# A nanobody against ribosomal protein uL29

Target, large ribosomal subunit protein uL29 from Acidobacteriota (possibly a single domain of it): MKLEELKDTKKIREFSLDQLKHEEKELKDQLLKLRFQLVAGQITNHNIIKAYKKGLARVKTVIVEKERSGAQNGK

Starting nanobody: QVQLVESGGGLVQPGGSLRLSCAASGFTGIIEYMGWYRQAPGKQRELVARFSSVGSATYADSVKGRFTISGDNAKNTVYLQMNSLKPEDTAVYYCNAYIVSNDEPVRTYDYWGQGTQVTVSS

Predicted complex (target, then binder):
Amino acid sequence: MKLEELKDTKKIREFSLDQLKHEEKELKDQLLKLRFQLVAGQITNHNIIKAYKKGLARVKTVIVEKERSGAQNGK
Amino acid sequence: QVQLVESGGGLVQPGGSLRLSCAASGFTGIIEYMGWYRQAPGKQRELVARFSSVGSATYADSVKGRFTISGDNAKNTVYLQMNSLKPEDTAVYYCNAYIVSNDEPVRTYDYWGQGTQVTVSS
Repeated sequence: MKLEELKDTKKIREFSLDQLKHEEKELKDQLLKLRFQLVAGQITNHNIIKAYKKGLARVKTVIVEKERSGAQNGK
Repeated sequence: QVQLVESGGGLVQPGGSLRLSCAASGFTGIIEYMGWYRQAPGKQRELVARFSSVGSATYADSVKGRFTISGDNAKNTVYLQMNSLKPEDTAVYYCNAYIVSNDEPVRTYDYWGQGTQVTVSS
């Protein structure tokens, strides 16, 4: 997902549960890469990391929402 | 000044192969996605393939199994291997980079190359 999409929970909800679980893994990998780049001095702006962290939190929230809706509906 | 430098287009017979490359320079921040779009005469520009900064690839259905995108993160370069080319693949191929800047606030930008012609004709 693009960072602009990660800022908009309505757009995140348009993705399926399986797609969001894949995106969660990709975001975790991206954040790990960014943390190494920051330590190595390859990037200097920690606000990029903050933005992806907020995006990851929104994705996790929508995953929980979809899992709860599925459990409540029985399918 | 951000530059996307494309190479590798040309004329090829049906069933042939070409390899495109695109190198990005002159930016600050990170490349979130890099890849190719194409535009045939009278058609809208369409995604061909795109490569994420963590190595995921996305392909248009029409090119799956024939085209392979890869990247060299150290060079900010992406490659498109185009095999089993068909006349329907004839188009101008545009490199695209989606960049997350170091700006305050954090901003994102789309950058485009000038395009390279790929022609598949007997």

The site combined the target's N-terminal residues M1, K2, L3 and E4, a helical stretch from E23 to Q37, and a segment from Q42 to Y52 running from loop into helix. It offered the nanobody's three binding loops, CDR1 to CDR3, both charged groups and nonpolar surfaces such as L3, L34, I43 and I48. Residues are numbered sequentially along each chain, not by an antibody scheme.

All structures and effects on binding described here were computed, and none was measured in a laboratory. Each variant was made from the best design so far and compared with it.

## The flanks of CDR2 and CDR3

The first variant combined S52Y in CDR2 with E104H in CDR3, and it ranked worse. The binder's S52 had only grazed target E26, while its E104 had hydrogen-bonded to target N47. The model could not place the variant reliably, so neither the added bulk nor the loss of the glutamate could be singled out.

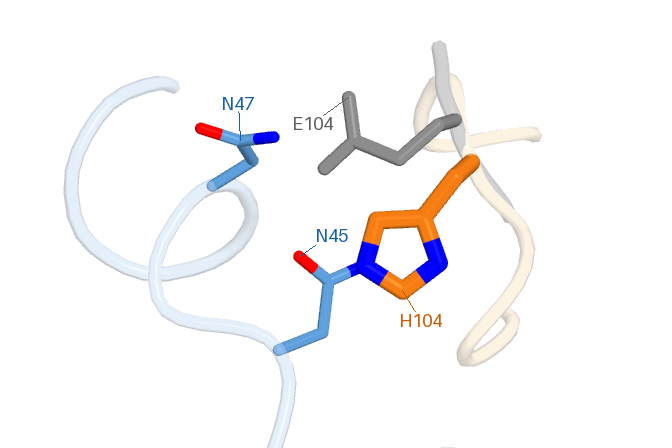
E104H near target N45 and N47, with the old side chain in gray, the new one in orange and target residues in blue. Throughout, dashed lines are the polar contacts of just the one model drawn; a bond that most other predictions lack is treated as absent in the text.

With S101A and D110K in CDR3, the nanobody was far less likely to bind, by the model, and had no dependable pose. S101 had merely brushed target I48, and D110 had made no lasting contact, so the old contacts did not explain the loss.

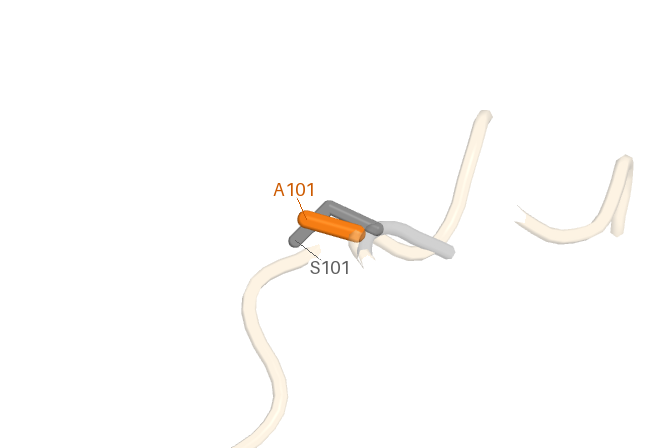
S101A, overlaid on the earlier pose, with no target residue close enough to draw.

The CDR2 pair R50Y and S56P was predicted to be very damaging. Binder R50 had lain near the like-charged target K2, and S56 had lightly touched target H22 and E26. Removing a repulsion can help, but no credible complex emerged here. Proline restricts the backbone and may have distorted the loop.

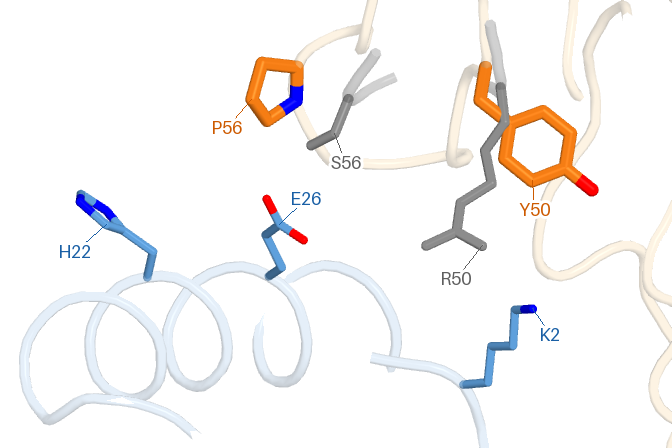
S56P and R50Y beside target K2, H22 and E26.

## CDR3 and the surfaces around L3 and I48

Y98H and N102I, both in CDR3, ranked far better and were carried forward. Like the tyrosine, H98 lay against target K2 and hydrogen-bonded to E4, although it no longer packed on E4. I102 kept the backbone hydrogen bond to target N45 and shifted its packing from N45 to I48, a natural partner for a nonpolar side chain. Elsewhere, binder I30 reached target I43 and binder S52 bonded to target E26, while binder E32 came near the like-charged E4. Better nonpolar packing was a plausible source of the gain, but neither replacement was tested alone.

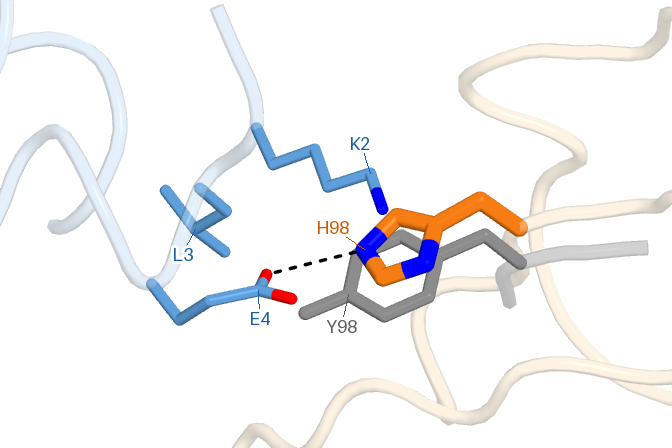
Y98H with target K2, L3 and E4.

V100L with V106I, also in CDR3, was expected to give a much weaker binder. V100 had nestled against target L3 and I48, whereas leucine met L3 and Y52. I106 kept the valine's partners, target N47 and I48, and binder V54 gained contact with target K33. Although both replacements were conservative, the lost contact between position 100 and I48 suggested a space that suited the smaller valine.

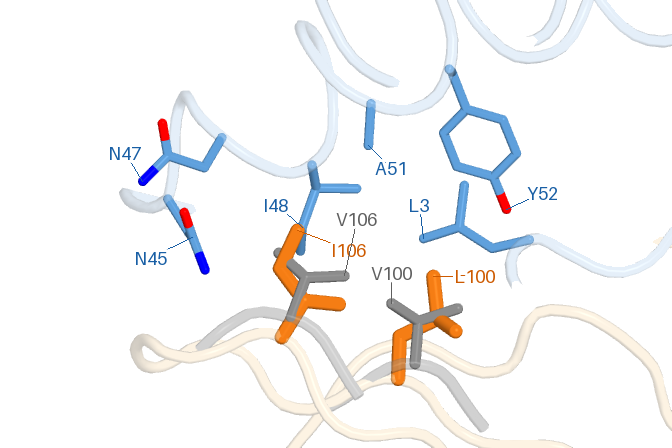
V106I and V100L among target L3, N47, I48 and Y52.

V100L, this time with S101G and D110T, ranked far worse and left the binding position uncertain. The binder's S101 and D110 had made only glancing contact with target I48 and K2, respectively. Leucine may have fitted poorly against L3 and I48, or glycine may have loosened the loop.

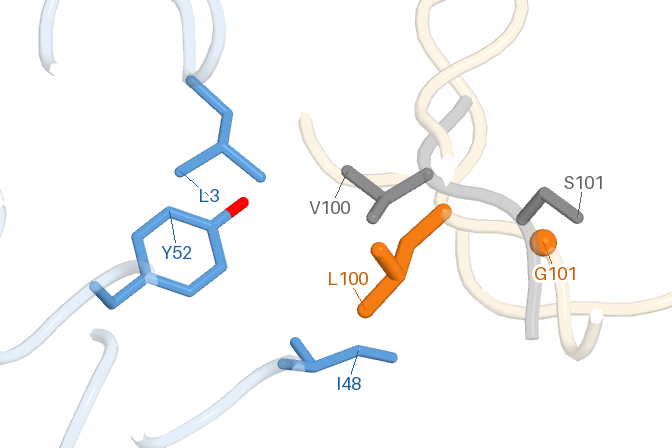
V100L and S101G, overlaid on the earlier pose, near target L3, I48 and Y52.

## CDR2 against the target helix

The model rated a variant carrying V54H and D110T much less likely to bind. V54 in CDR2 had rested on target D29 and Q30, and D110 had scarcely reached target K2. A larger, more polar ring might not have suited the helix surface, but no reliable pose was available to check this.

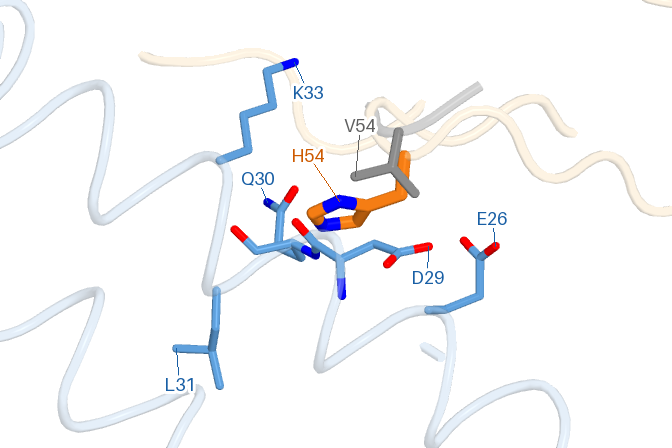
V54H, overlaid on the earlier pose, beside target E26, D29, Q30 and K33.

Combining S52M, V100L and T108P was predicted to be severely damaging, and no convincing complex formed. Besides altering the valine against target L3 and I48, it removed the binder hydroxyls that had bonded to target E26 (from S52) and E4 (from T108). Neither methionine nor proline can donate a comparable side-chain hydrogen bond to a carboxylate.

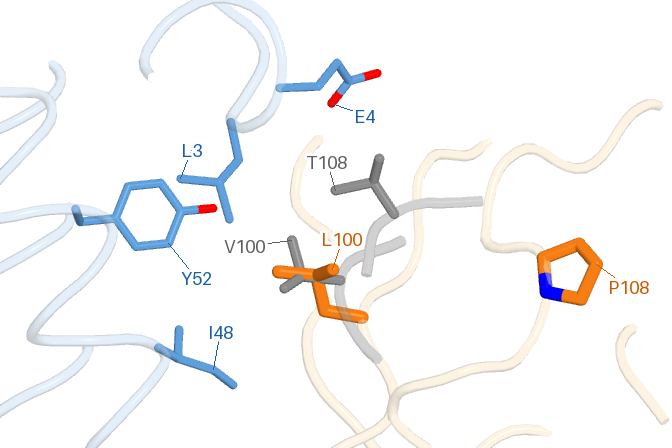
V100L and T108P, overlaid on the earlier pose, with target L3, E4, I48 and Y52.

V54N together with S101T ranked far worse. The binder's N54 gave up the valine's packing on target D29 and Q30 and hydrogen-bonded to the side chain and backbone of E26, while binder S52 lost its bond to E26. T101, like the serine, only skimmed target I48. The new hydrogen bonds thus appeared to displace an existing one while sacrificing packing.

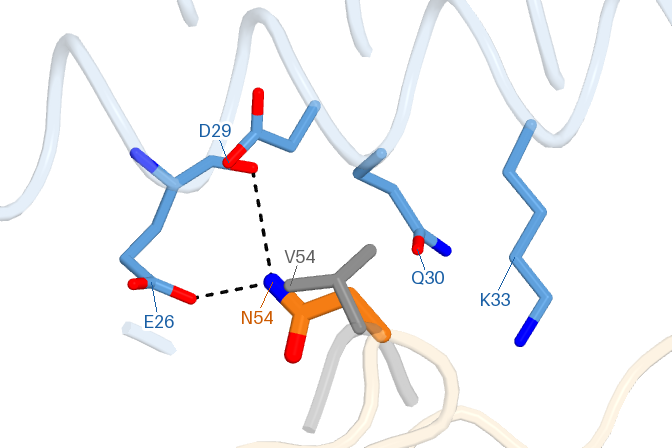
V54N with target E26, D29, Q30 and K33.

## CDR1, CDR3 and the target's N-terminus

A nanobody with H98D and I102N was expected to be a weaker binder. D98 formed a salt bridge with target K2 but lost the histidine's hydrogen bond to E4, and binder T108 lost its bond to E4 too. N102 exchanged packing on target I48 for additional hydrogen bonds around T44 and N45, and binder E104 also bonded to N45. These polar gains, and the end of the repulsion between binder E32 and target E4, apparently did not repay the losses.

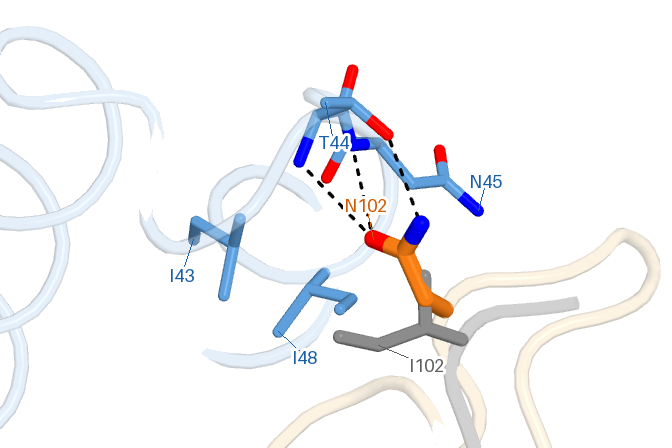
I102N beside target I43, T44, N45 and I48.

The next variant carried E32Q, H98D and V100I, and ranked far worse. E32 in CDR1 had packed on target K2 and L3 and hydrogen-bonded to the L3 backbone and Y52, whereas Q32 only brushed target Q30 and Y52. D98 lay against K2 without bonding to E4, and I100 touched target I48 and Y52 but left L3. Binder D110 gained a salt bridge to K2, yet the hold on L3 and E4 had loosened, which probably mattered more.

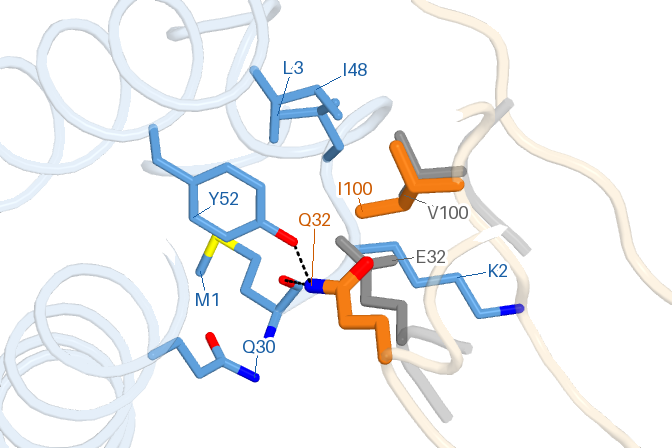
E32Q and V100I among target K2, L3, Q30, I48 and Y52.

E32G, Y33A and S56G made binding far less likely, by the model, which found no trustworthy pose. The replacements stripped away the glutamate's contacts, the binder's Y33 ring on target M1 and K2, and a hydrogen bond from binder S56 to target E26. Glycine and alanine were presumably too small to substitute.

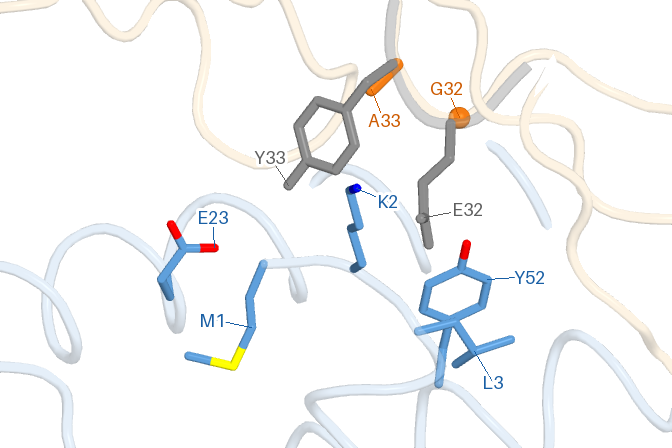
E32G and Y33A, overlaid on the earlier pose, near target M1, K2, L3 and Y52.

For Y33P with S101I, the prediction was heavy damage and no well-defined complex. Binder Y33 had hydrogen-bonded to the backbone of target M1 as well as packing there, and proline offered neither a hydroxyl nor an aromatic ring. Isoleucine also added bulk where S101 had just grazed target I48.

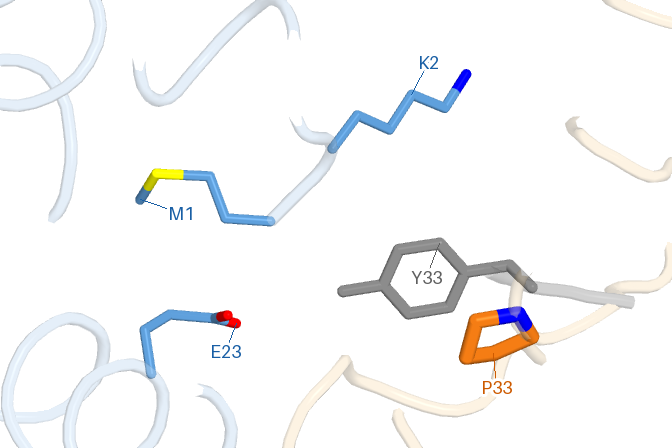
Y33P, overlaid on the earlier pose, with target M1, K2 and E23.

I30R, Y33F and I102E together ranked far worse, with no reliable placement. Binder I30 had packed on target L34, I43 and I48, and binder I102 on I48, so charges were introduced at a nonpolar patch, where burying them would be costly. Phenylalanine kept the ring at binder position 33 but lacked the hydroxyl for bonding to target M1.

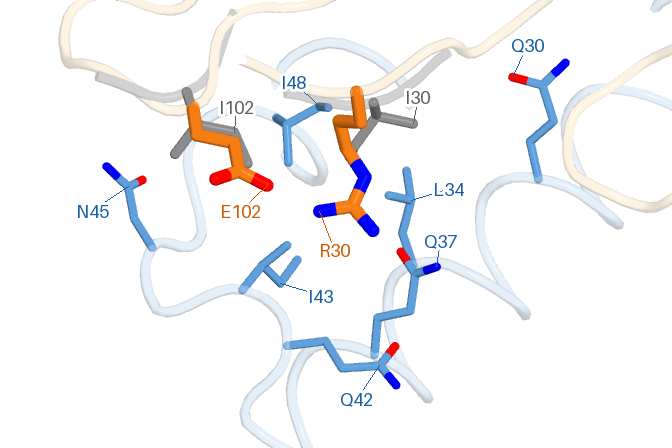
I30R and I102E near target L34, Q37, I43, N45 and I48.

A much weaker binder was expected from Y33K and S101D, and its pose remained unresolved. The new lysine replaced the ring beside the target's positively charged K2, while the aspartate put a charge near nonpolar I48. Either mismatch could have contributed.

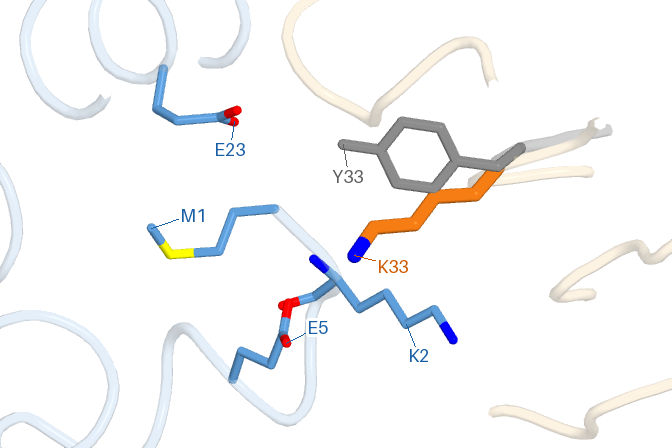
Y33K, overlaid on the earlier pose, beside target M1, K2 and E23.

Pairing E32Q with H98N was predicted to be strongly damaging. Binder Q32 still packed on target K2 and hydrogen-bonded to the backbone of M1 and L3, but it lost the bond to target Y52. N98 hardly reached K2 and made no bond to E4. A new salt bridge from binder D110 to K2 seemingly could not compensate.

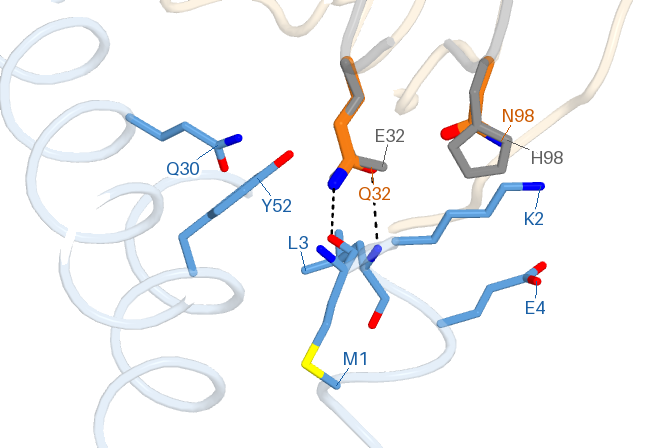
E32Q and H98N with target M1, K2, L3, E4 and Y52.

E32Q with H98D also ranked far worse, showing that this pair fared badly even without V100I. Binder Q32 only packed on target Y52, and D98 touched K2 without bonding to E4. Binder Y33 gained contacts with target E26 and binder R50 formed a salt bridge to target E23, while binder I30 left target I48 and binder S53 lost its bond to target Q30. The pattern suggested a shift away from the N-terminal anchor.

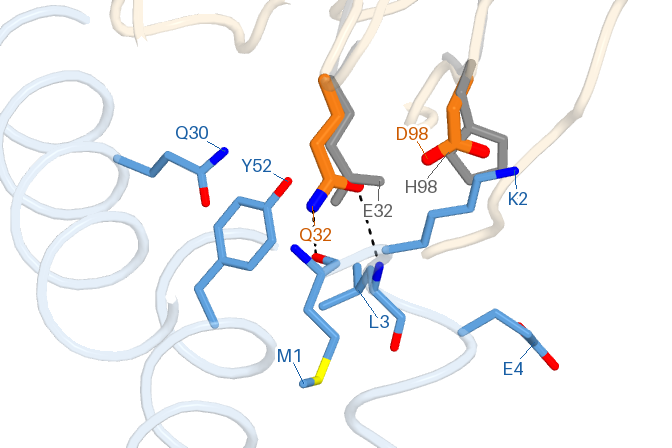
E32Q and H98D with target K2, L3, E4, Q30 and Y52.

The combination of E32Q, H98Y and P105D ranked better and became the best design so far. Binder Q32 packed on and hydrogen-bonded to target Y52, without the glutamate's repulsion from E4. The restored Y98 lay on target K2 and E4 and bonded to both E4 and the L3 backbone, taking over a role of E32. Binder I102 now packed on target I43, and binder Y33 bonded to target Q30. Glutamine therefore seemed workable when a long hydrogen-bonding ring at position 98 held the N-terminus. D105, like the proline, made no persistent contact, though an indirect contribution could not be excluded.

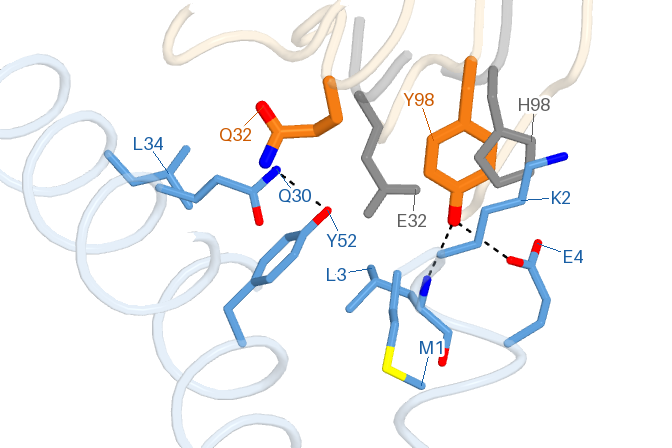
E32Q and H98Y among target K2, L3, E4, Q30 and Y52.

Y98F, I102L and D110E in CDR3 left the nanobody far less likely to bind, by the model, and without a dependable pose. Phenylalanine lacked the hydroxyl that suited bonding to target L3 and E4. Leucine changed the shape presented to target I43, and glutamate lengthened the side chain that now formed a salt bridge with target K2. The hydroxyl was a plausible cause, but it was not isolated.

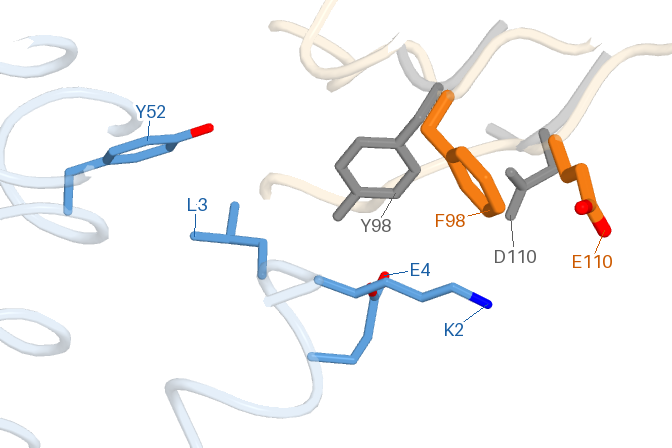
Y98F and D110E beside target K2, L3, E4 and Y52.

## What the target wants from a binder

The best design overall carried E32Q, N102I and P105D, with position 98 back at its original tyrosine. It ranked far better than the starting nanobody, and its interface was predicted with confidence.

Final nanobody: QVQLVESGGGLVQPGGSLRLSCAASGFTGIIQYMGWYRQAPGKQRELVARFSSVGSATYADSVKGRFTISGDNAKNTVYLQMNSLKPEDTAVYYCNAYIVSIDEDVRTYDYWGQGTQVTVSS

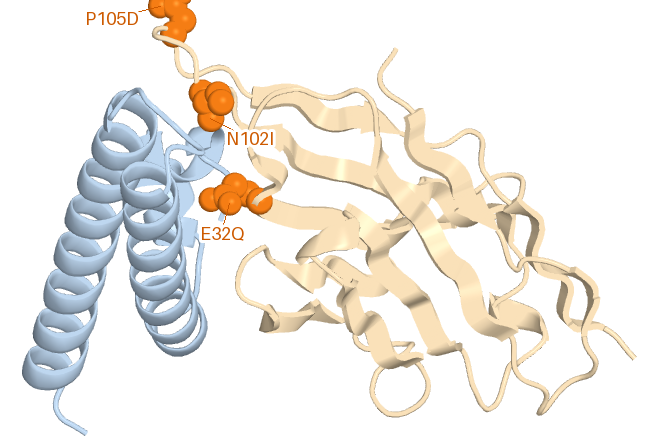
The final complex, with the target in pale blue, the binder in pale orange and side chains that differ from the start as orange spheres.

Because replacements always came in groups, the preferences at individual positions remained inferences. At the target's N-terminus, the predictions favored a hydrogen-bonding ring at binder position 98, either histidine alongside E32 or tyrosine alongside Q32, which bonded to target Y52. Binder Y33 covered target M1, the hydroxyl of binder T108 engaged target E4, and binder D110 paired with target K2.

On the nonpolar surfaces, the predictions favored compact, branched binder side chains: V100 against target L3 and I48, and I30 and I102 against target I43. Along the helix, they favored binder V54 lying on target D29, Q30 and K33, with the small hydroxyl side chains of binder S52 and S56 bonding to target E26.

They disfavored variants that enlarged binder V100, put charges on the nonpolar patch, shortened position 98 to aspartate or asparagine, or replaced Y33 or S101. New hydrogen bonds and salt bridges did not rescue variants that had given up packing or the hold on target E4.